# Fitting a nanobody to a VapC toxin

How can a binder cover a greasy patch while satisfying the charges around it? That is the problem at this largely helical site on a Phyllobacteriaceae VapC family toxin, part of a type II toxin-antitoxin system.

Target sequence: MKTLIDSNVIIDVINDTRHADAVIAMIRSESMADRSAVNPIVWSEVAPEFANGDDQQRFFSDLNLARVDLPFEAAREAGIAHFRYRQAGGTRTRTLPDFLIGAHAAVAGYAILTRDVAVYRHYFPGVELLVPGGEIR

Starting nanobody: QVQLVESGGGLVQVGGSLRLSCVVSGSSFRVDTPGWYRQAPGKRREMVADINFLGKTNYAGSVKGRFTISRDNAKKTSYLQMNNVKPEDTGVYYCRLDSKGEYWGQGTQVTVSS

Predicted complex (target, then binder):
């Protein structure tokens, strides 16, 4: 079973936020078990953070993230979930990429590593969510 | 503006040790790849070592086992620990940063004397 790495945690690493160390540790733990993955949606969302494609490839390769394709079934489920969100009064704050990431995990049986769980819990409740460590529990 | 400032160069006797430092400003540093290059008189600038954001290191064969590169992300600093130095280690040592672009320091002289 793979874990899909969400854009917000990748950006935490790139921008060296207070979550960066926790995110790196979790990605490396998942990568040691050959579970860590990135999809085309996350790849697209973080592309502006890199000077070119070679730099982007090197960053993800250094983290040992497997590149996984987005299945057409996931694309369909994302479109349906996003439509329901819009029909329920949803606004631009939840865009289609969130639903594509959630639907991918739901269809493929993946977990998601993310800081923002709201869309996934509401629209993809069967998906296991991993949240970076941080606050004392 | 990304700036790199080397320090720690100087005279060192054969078999001795020296530590070079490179302080980076104008970058977050965290996901950048700092490294060290050197240039002896009349020779091309050559790679010595680099270290990626996960701590993976690469060394030139001529320095492997003698030199150690490290980084301190909080201080935005890379270090080159030079042990068991040889006359052929004499040259100008340049800090390099691979970031959203390639950046170089001004260089610091290391001279190995017998």
């Amino acid at each position: 079973m793979k874990t899909l790495i969400d854009s917000n945690v990748i950006i935490d690493v790139i921008n060296d936020t207070r979550h960066a160390d926790a995110v790196i540790a979790m990605i490396r733990s998942e990568s040691m078990a050959d579970r860590s993955a990135v999809n085309p949606i996350v790849w697209s969302e973080v592309a502006p953070e890199f000077a070119n494609g070679d730099d982007q490839q090197r960053f993800f390769s250094d983290l040992n993230l497997a590149r996984v394709d987005l299945p057409f079934e996931a694309a369909r489920e994302a479109g349906i979930a996003h439509f329901r969100y819009r029909q329920a009064g949803g606004t631009r704050t939840r865009t289609l990429p969130d639903f594509l990431i959630g639907a991918h995990a739901a269809v493929a049986g993946y977990a998601i590593l993310t800081r923002d769980v709201a869309v996934y819990r509401h629209y993809f409740p069967g998906v296991e969510l991993l949240v970076p460590g941080g606050e004392i529990r | 503006q990304v700036q790199l400032v080397e320090s720690g160069g100087g005279l060192v006797q054969v078999g001795g040790s020296l530590r070079l430092s490179c302080v980076v400003s104008g970058s977050s540093f965290r996901v950048d790849t700092p490294g060290w290059y050197r240039q002896a008189p009349g020779k091309r600038r050559e790679m010595v070592a680099d270290i990626n954001f996960l701590g993976k290191t690469n060394y030139a064969g001529s320095v492997k086992g003698r030199f150690t590169i490290s980084r301190d992300n909080a201080k935005k600093t890379s270090y080159l620990q030079m042990n068991n130095v040889k006359p052929e280690d004499t040259g100008v040592y340049y800090c390099r940063l691979d970031s959203k672009g390639e950046y170089w320091g001004q260089g610091t002289q290391v001279t190995v004397s017998s």

All structures and outcomes here are computational estimates, and none has been measured. Each step mutates the parent, meaning the best design so far. Numbering runs sequentially along each chain, not by an antibody scheme, and residues are the nanobody's unless marked as the target's.

## Step 1: S28G

Problem: Does S28G in CDR1 tend to improve or spoil predicted binding?

Solution: It tends to spoil it. S28 only grazes target I14 and D16, yet the glycine variant has no reliable pose. Those contacts explain little; glycine may loosen the loop in this parent, which stays unchanged.

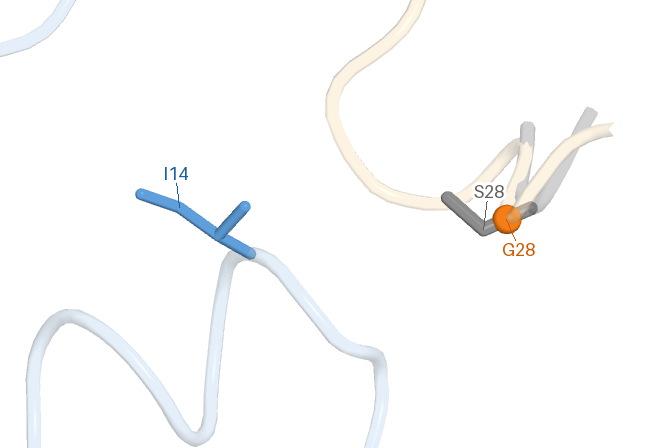
S28G beside target I14, with the old side chain gray, the new orange and the target blue. In every panel, a dashed line is a polar contact in that particular model; a bond that most other predictions lack is treated as absent in the text.

## Step 2: R30N and E102Y

Problem: Which way does predicted affinity move with R30N in CDR1 and E102Y in CDR3?

Solution: Downward, so neither is kept. R30 forms salt bridges with target D16 and D21, while E102 has no steady partner. The variant cannot be placed confidently, plausibly because short, neutral asparagine cannot replace those bridges.

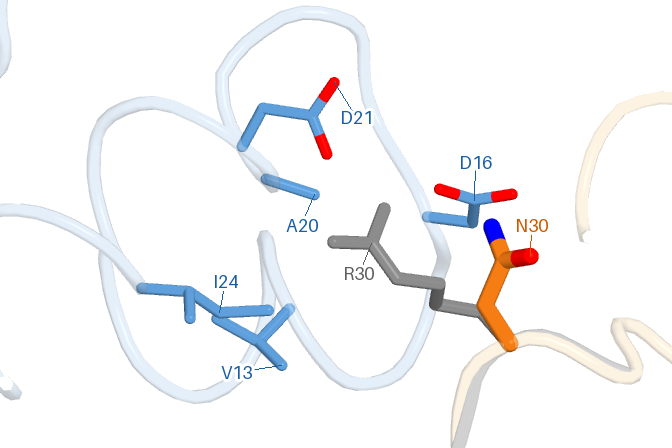
R30N laid onto the parent's pose, near target D16, D21 and I24.

## Step 3: N52R

Problem: In what direction, if any, would N52R in CDR2 move modelled binding?

Solution: Upward. N52 hydrogen-bonds to target D62; arginine makes a salt bridge there and lies against both target D62 and R58. That pairing apparently outweighs the nearby like charge. N52R joins the parent.

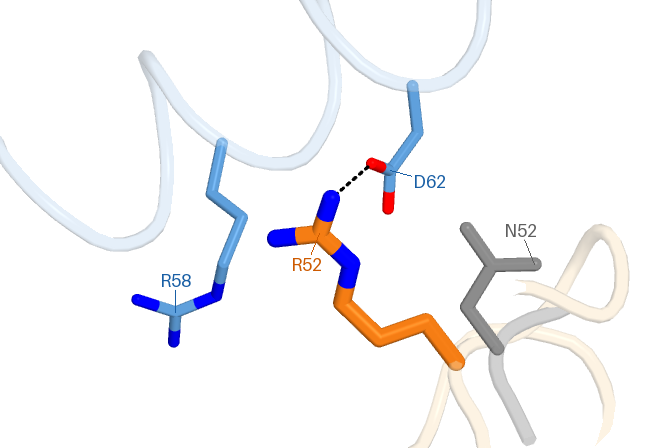
N52R with target R58 and D62.

## Step 4: R52T, L54I and K100E

Problem: Are R52T, L54I and K100E expected to help or harm binding?

Solution: They harm it greatly, leaving no dependable pose, and are dropped. Threonine cannot keep the salt bridge to target D62, and isoleucine reshapes a contact with target I24 and L63. In CDR3, K100 hydrogen-bonds to the backbone of target P48 and touches target E49, which might repel glutamate.

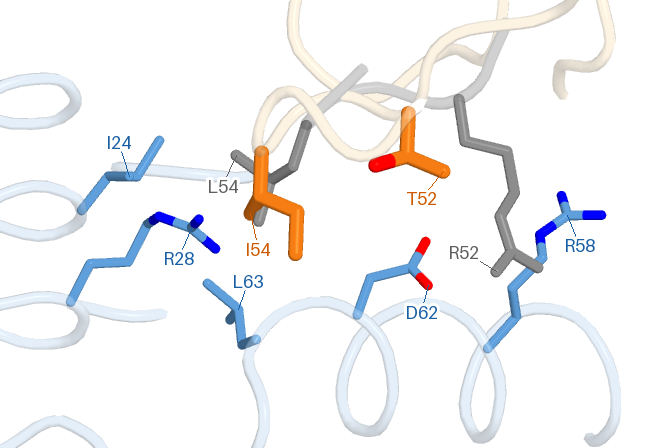
L54I and R52T among target I24, R58, D62 and L63.

## Step 5: F53L and L54W

Problem: Where does computed affinity go with F53L and L54W in CDR2?

Solution: Steeply downward, so the parent stands. F53 rests on target F59, D62 and L63, and L54 on target I24 and L63. Shrinking one while enlarging its neighbour may disrupt the fit, though no trustworthy pose shows how.

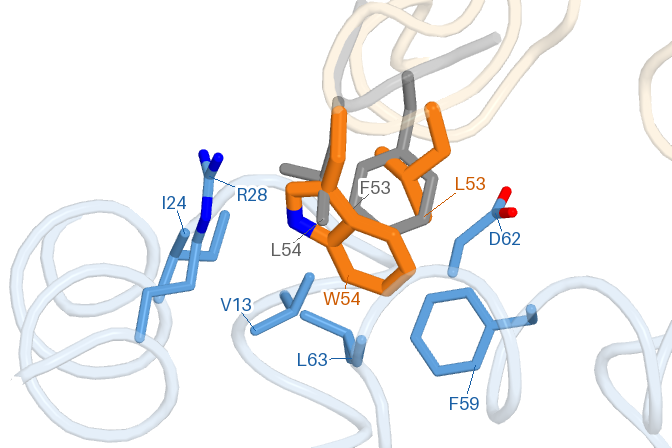
L54W and F53L laid onto the parent's pose, near target I24, F59 and L63.

## Step 6: R52Y and K100R

Problem: How, if at all, would R52Y and K100R shift predicted binding?

Solution: Far downward, with placement uncertain, and both are discarded. Tyrosine removes the charge paired with target D62. Arginine preserves the charge at 100, but its broader tip may fit poorly by target P48 and E49.

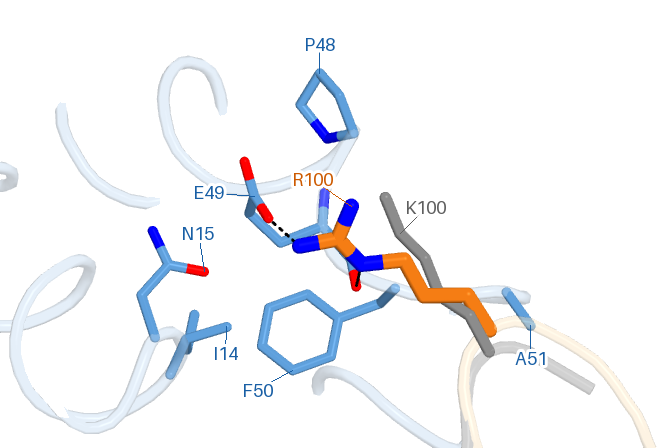
K100R near target N15, P48 and E49.

## Step 7: V31M and L54T

Problem: Do V31M and L54T improve or spoil modelled binding?

Solution: They spoil it badly, and the parent stays. V31 in CDR1 nestles against target V13, I14 and F59, where methionine may be too long. Threonine offers target I24 and L63 less nonpolar surface than leucine. No convincing pose emerges to check either idea.

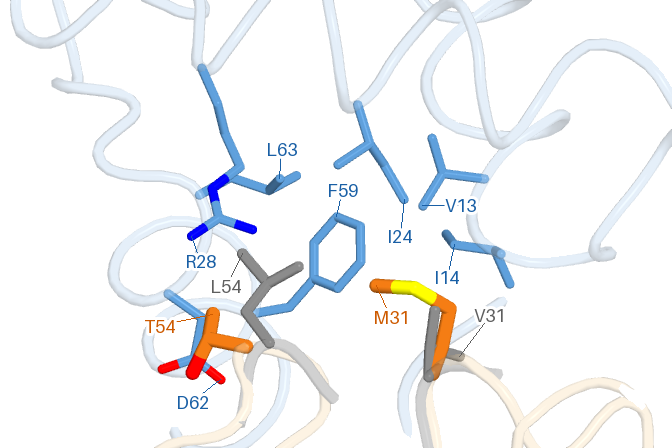
V31M and L54T laid onto the parent's pose, near target V13, I14, I24, F59 and L63.

## Step 8: D98N and E102Y

Problem: Which direction does predicted affinity take with D98N and E102Y in CDR3?

Solution: Upward, and both are carried forward. Neutralizing D98 gives up a salt bridge with target R58 but removes a like charge beside target D55; N98 has no steady contact. Unlike the idle glutamate, Y102 leans on target A51 and hydrogen-bonds to target N52 and D55. F53 loses contact with target D62. Reduced repulsion, the tyrosine's contacts or both could explain the gain.

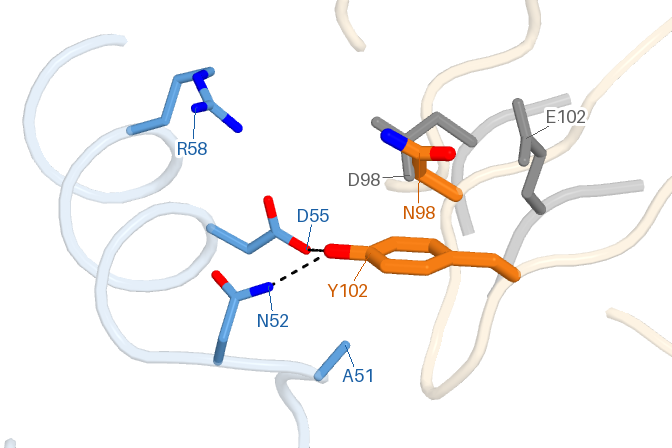
E102Y and D98N with target A51, N52, D55 and R58.

## Step 9: S28G, R52N and L54F

Problem: In what direction, if any, would S28G, R52N and L54F move computed binding?

Solution: Strongly upward, making this the parent. The pose shifts. Where L54 touched target R28 and L63, the larger F54 ring spreads across target S31, M32, L63 and N64. N52 still touches target D62, shedding both the salt bridge and the like charge near target R58. G28 retains a hydrogen bond to target I14, backbone to backbone.

R30 and V31 gain packing against target I24, and V31 trades target I14 for L63. R30 no longer presses against target D16, nor F53 against target F59. Glycine at 28 and asparagine at 52 each fared worse in earlier single comparisons, so their value probably depends on context. F54 is a plausible driver, but is not tested alone.

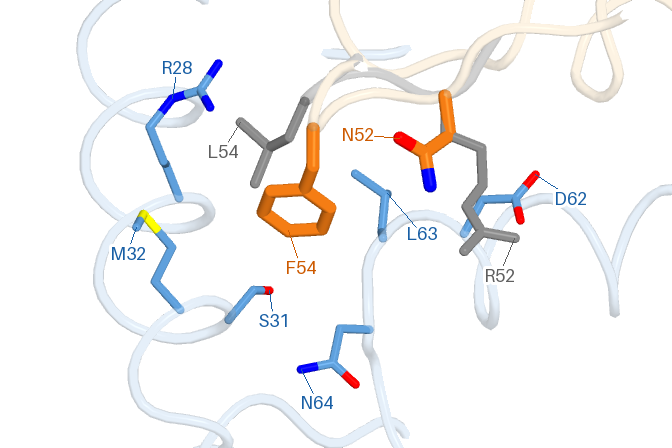
L54F and R52N, with the old binder laid onto the new pose, near target S31, M32, D62 and L63.

## Step 10: R96D

Problem: Is R96D in CDR3 predicted to strengthen or weaken binding?

Solution: It weakens it greatly and is rejected. R96 forms a salt bridge with target D55, despite lying near target R58. The variant finds no reliable pose, suggesting that an acid facing target D55 costs more than it gains from that arginine.

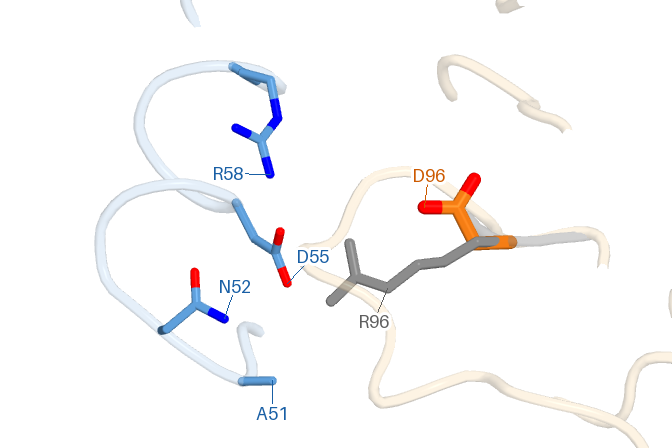
R96D laid onto the parent's pose, near target D55 and R58.

## Step 11: G28S, N52S and F54N

Problem: Which way does modelled affinity move with G28S, N52S and F54N?

Solution: Sharply downward, so none is kept. N54 replaces the ring's broad packing with a hydrogen bond to the backbone of target D62, a residue S52 only brushes. S28 touches target D16 instead of bonding to target I14. Packing by R30, D32 and T33 also slips. New contacts, including a salt bridge from D50 to target R58, apparently cannot compensate.

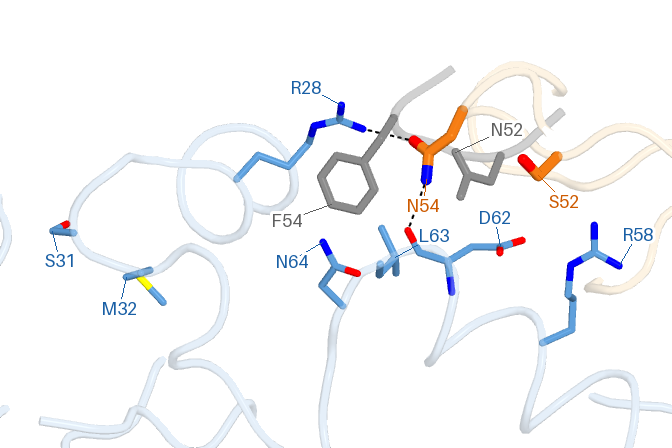
F54N and N52S near target M32, R58, D62 and L63.

## Step 12: S27G, F53L and S99G

Problem: How would S27G, F53L and S99G move predicted binding, if at all?

Solution: Far downward, without a credible pose, and the parent remains. S27 scarcely meets the target, but F53 covers target I24, R28 and L63, and S99 tucks against target I14, F50 and F59. Smaller side chains may leave gaps, and the glycines may slacken their loops.

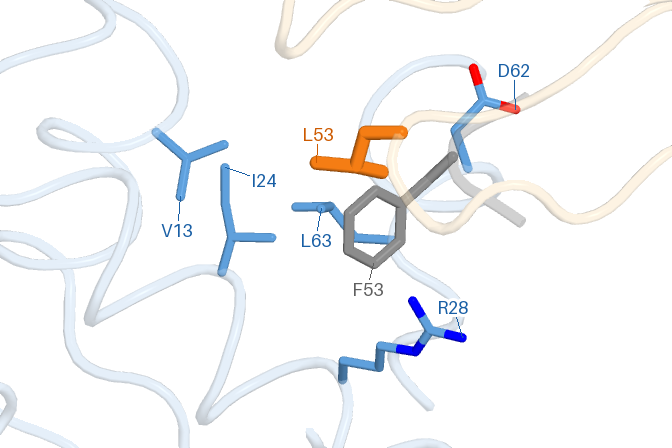
F53L near target I24, R28 and L63.

## Step 13: G101R

Problem: Does G101R in CDR3 help or hurt computed binding?

Solution: It hurts considerably, so glycine stays. G101 skims target A51 and D55, and arginine merely skims the latter, forming no salt bridge. F53 gains a backbone hydrogen bond to target R28, but D32 loses its packing with target F59, as do T33 and N52 with target D62. The added bulk may unseat the other loops.

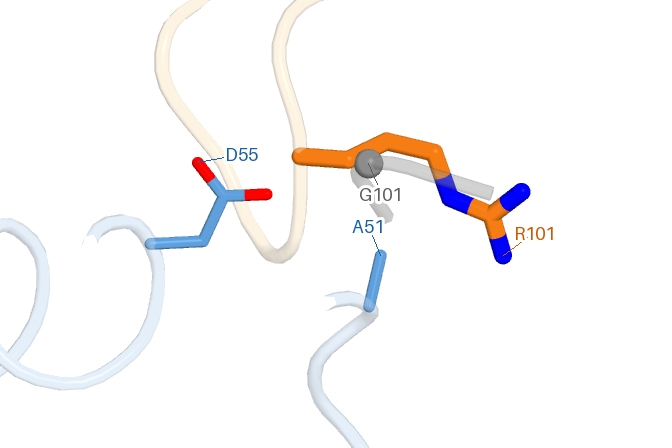
G101R with target A51 and D55.

## Step 14: R96S and S99T

Problem: Where does expected affinity go with R96S and S99T?

Solution: A long way down, with the pose unresolved, and both are dropped. Serine cannot preserve R96's salt bridge to target D55, while threonine's extra methyl may crowd target I14, F50 and F59. Either could be responsible.

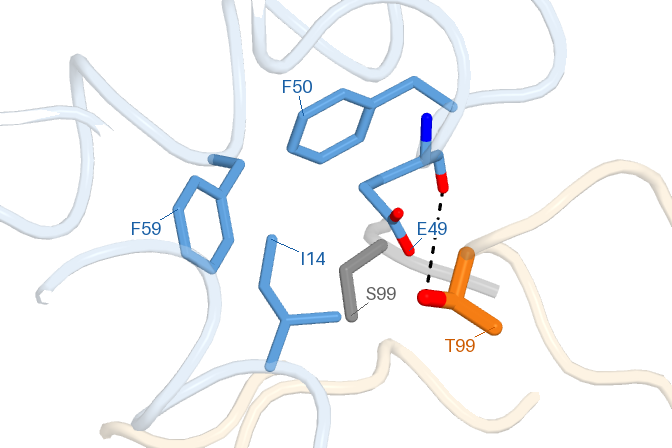
S99T among target I14, E49, F50 and F59.

## Step 15: G28P, D32A and F54L

Problem: In what direction, if any, would G28P, D32A and F54L move predicted binding?

Solution: Steeply downward, leaving the parent in place. Proline, which has no backbone NH, touches target D16 instead of bonding to target I14. A32 loses target F59, and L54 retains only target S31 from the ring's footprint. Packing changes elsewhere too, so the cost may be shared.

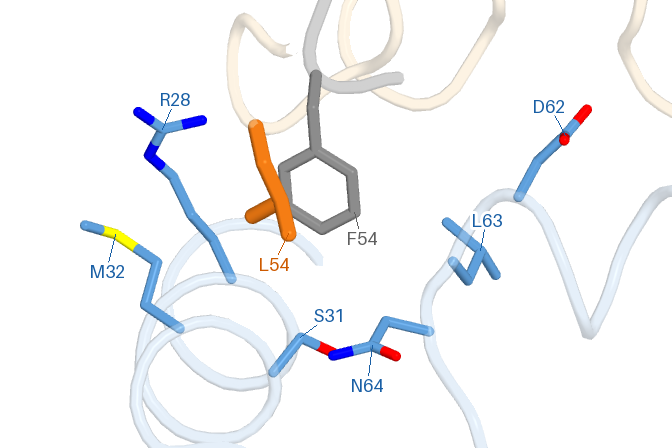
F54L near target S31, M32, L63 and N64.

## Step 16: F53Y and N98G

Problem: Do F53Y and N98G tend to improve or spoil modelled binding?

Solution: They spoil it severely and are not kept. Tyrosine adds a hydroxyl where F53 meets target I24, R28 and L63, and glycine removes the N98 side chain, which now lies against target F59. Either might disturb packing, but the variant's placement is too uncertain to tell.

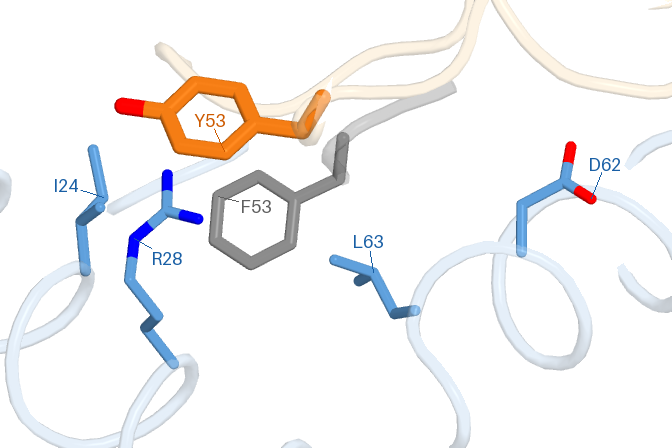
F53Y laid onto the parent's pose, near target I24, R28 and L63.

## What does this target want?

The best design comes from step 9 and is predicted to bind far better than the start. It carries S28G, L54F, D98N and E102Y, with position 52 back to asparagine.

Final sequence: QVQLVESGGGLVQVGGSLRLSCVVSGSGFRVDTPGWYRQAPGKRREMVADINFFGKTNYAGSVKGRFTISRDNAKKTSYLQMNNVKPEDTGVYYCRLNSKGYYWGQGTQVTVSS

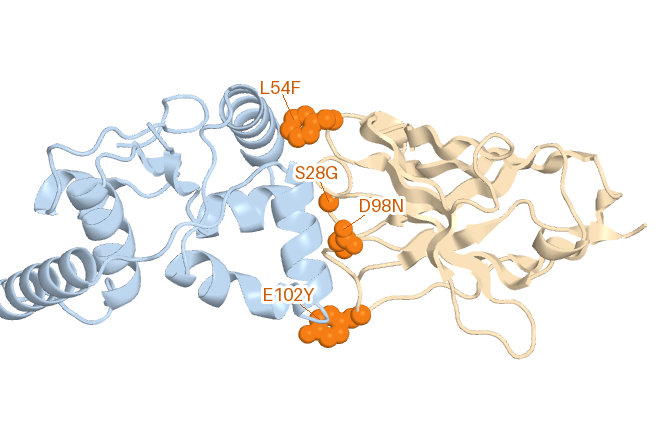
The final complex, with the target pale blue, the binder pale orange and side chains that differ from the start as orange spheres.

The predictions favor a nonpolar core: compact V31 against target V13, I24, F59 and L63, with phenylalanines at 53 and 54 extending the cover toward target M32. Around it, they favor positive side chains facing acids: R30 with target D16 and D21, framework K76 with target D16, R96 with target D55, and K100 with target E49.

In this pose they also favor small residues at 28, 99 and 101, neutral asparagines at 52 and 98, and tyrosine at 102 beside target F50 and A51. The clearest things to avoid are an acid at 96 and a bulky arginine at 101. Smaller or more polar residues at 53 and 54 also fare poorly, though they are tried only alongside other mutations.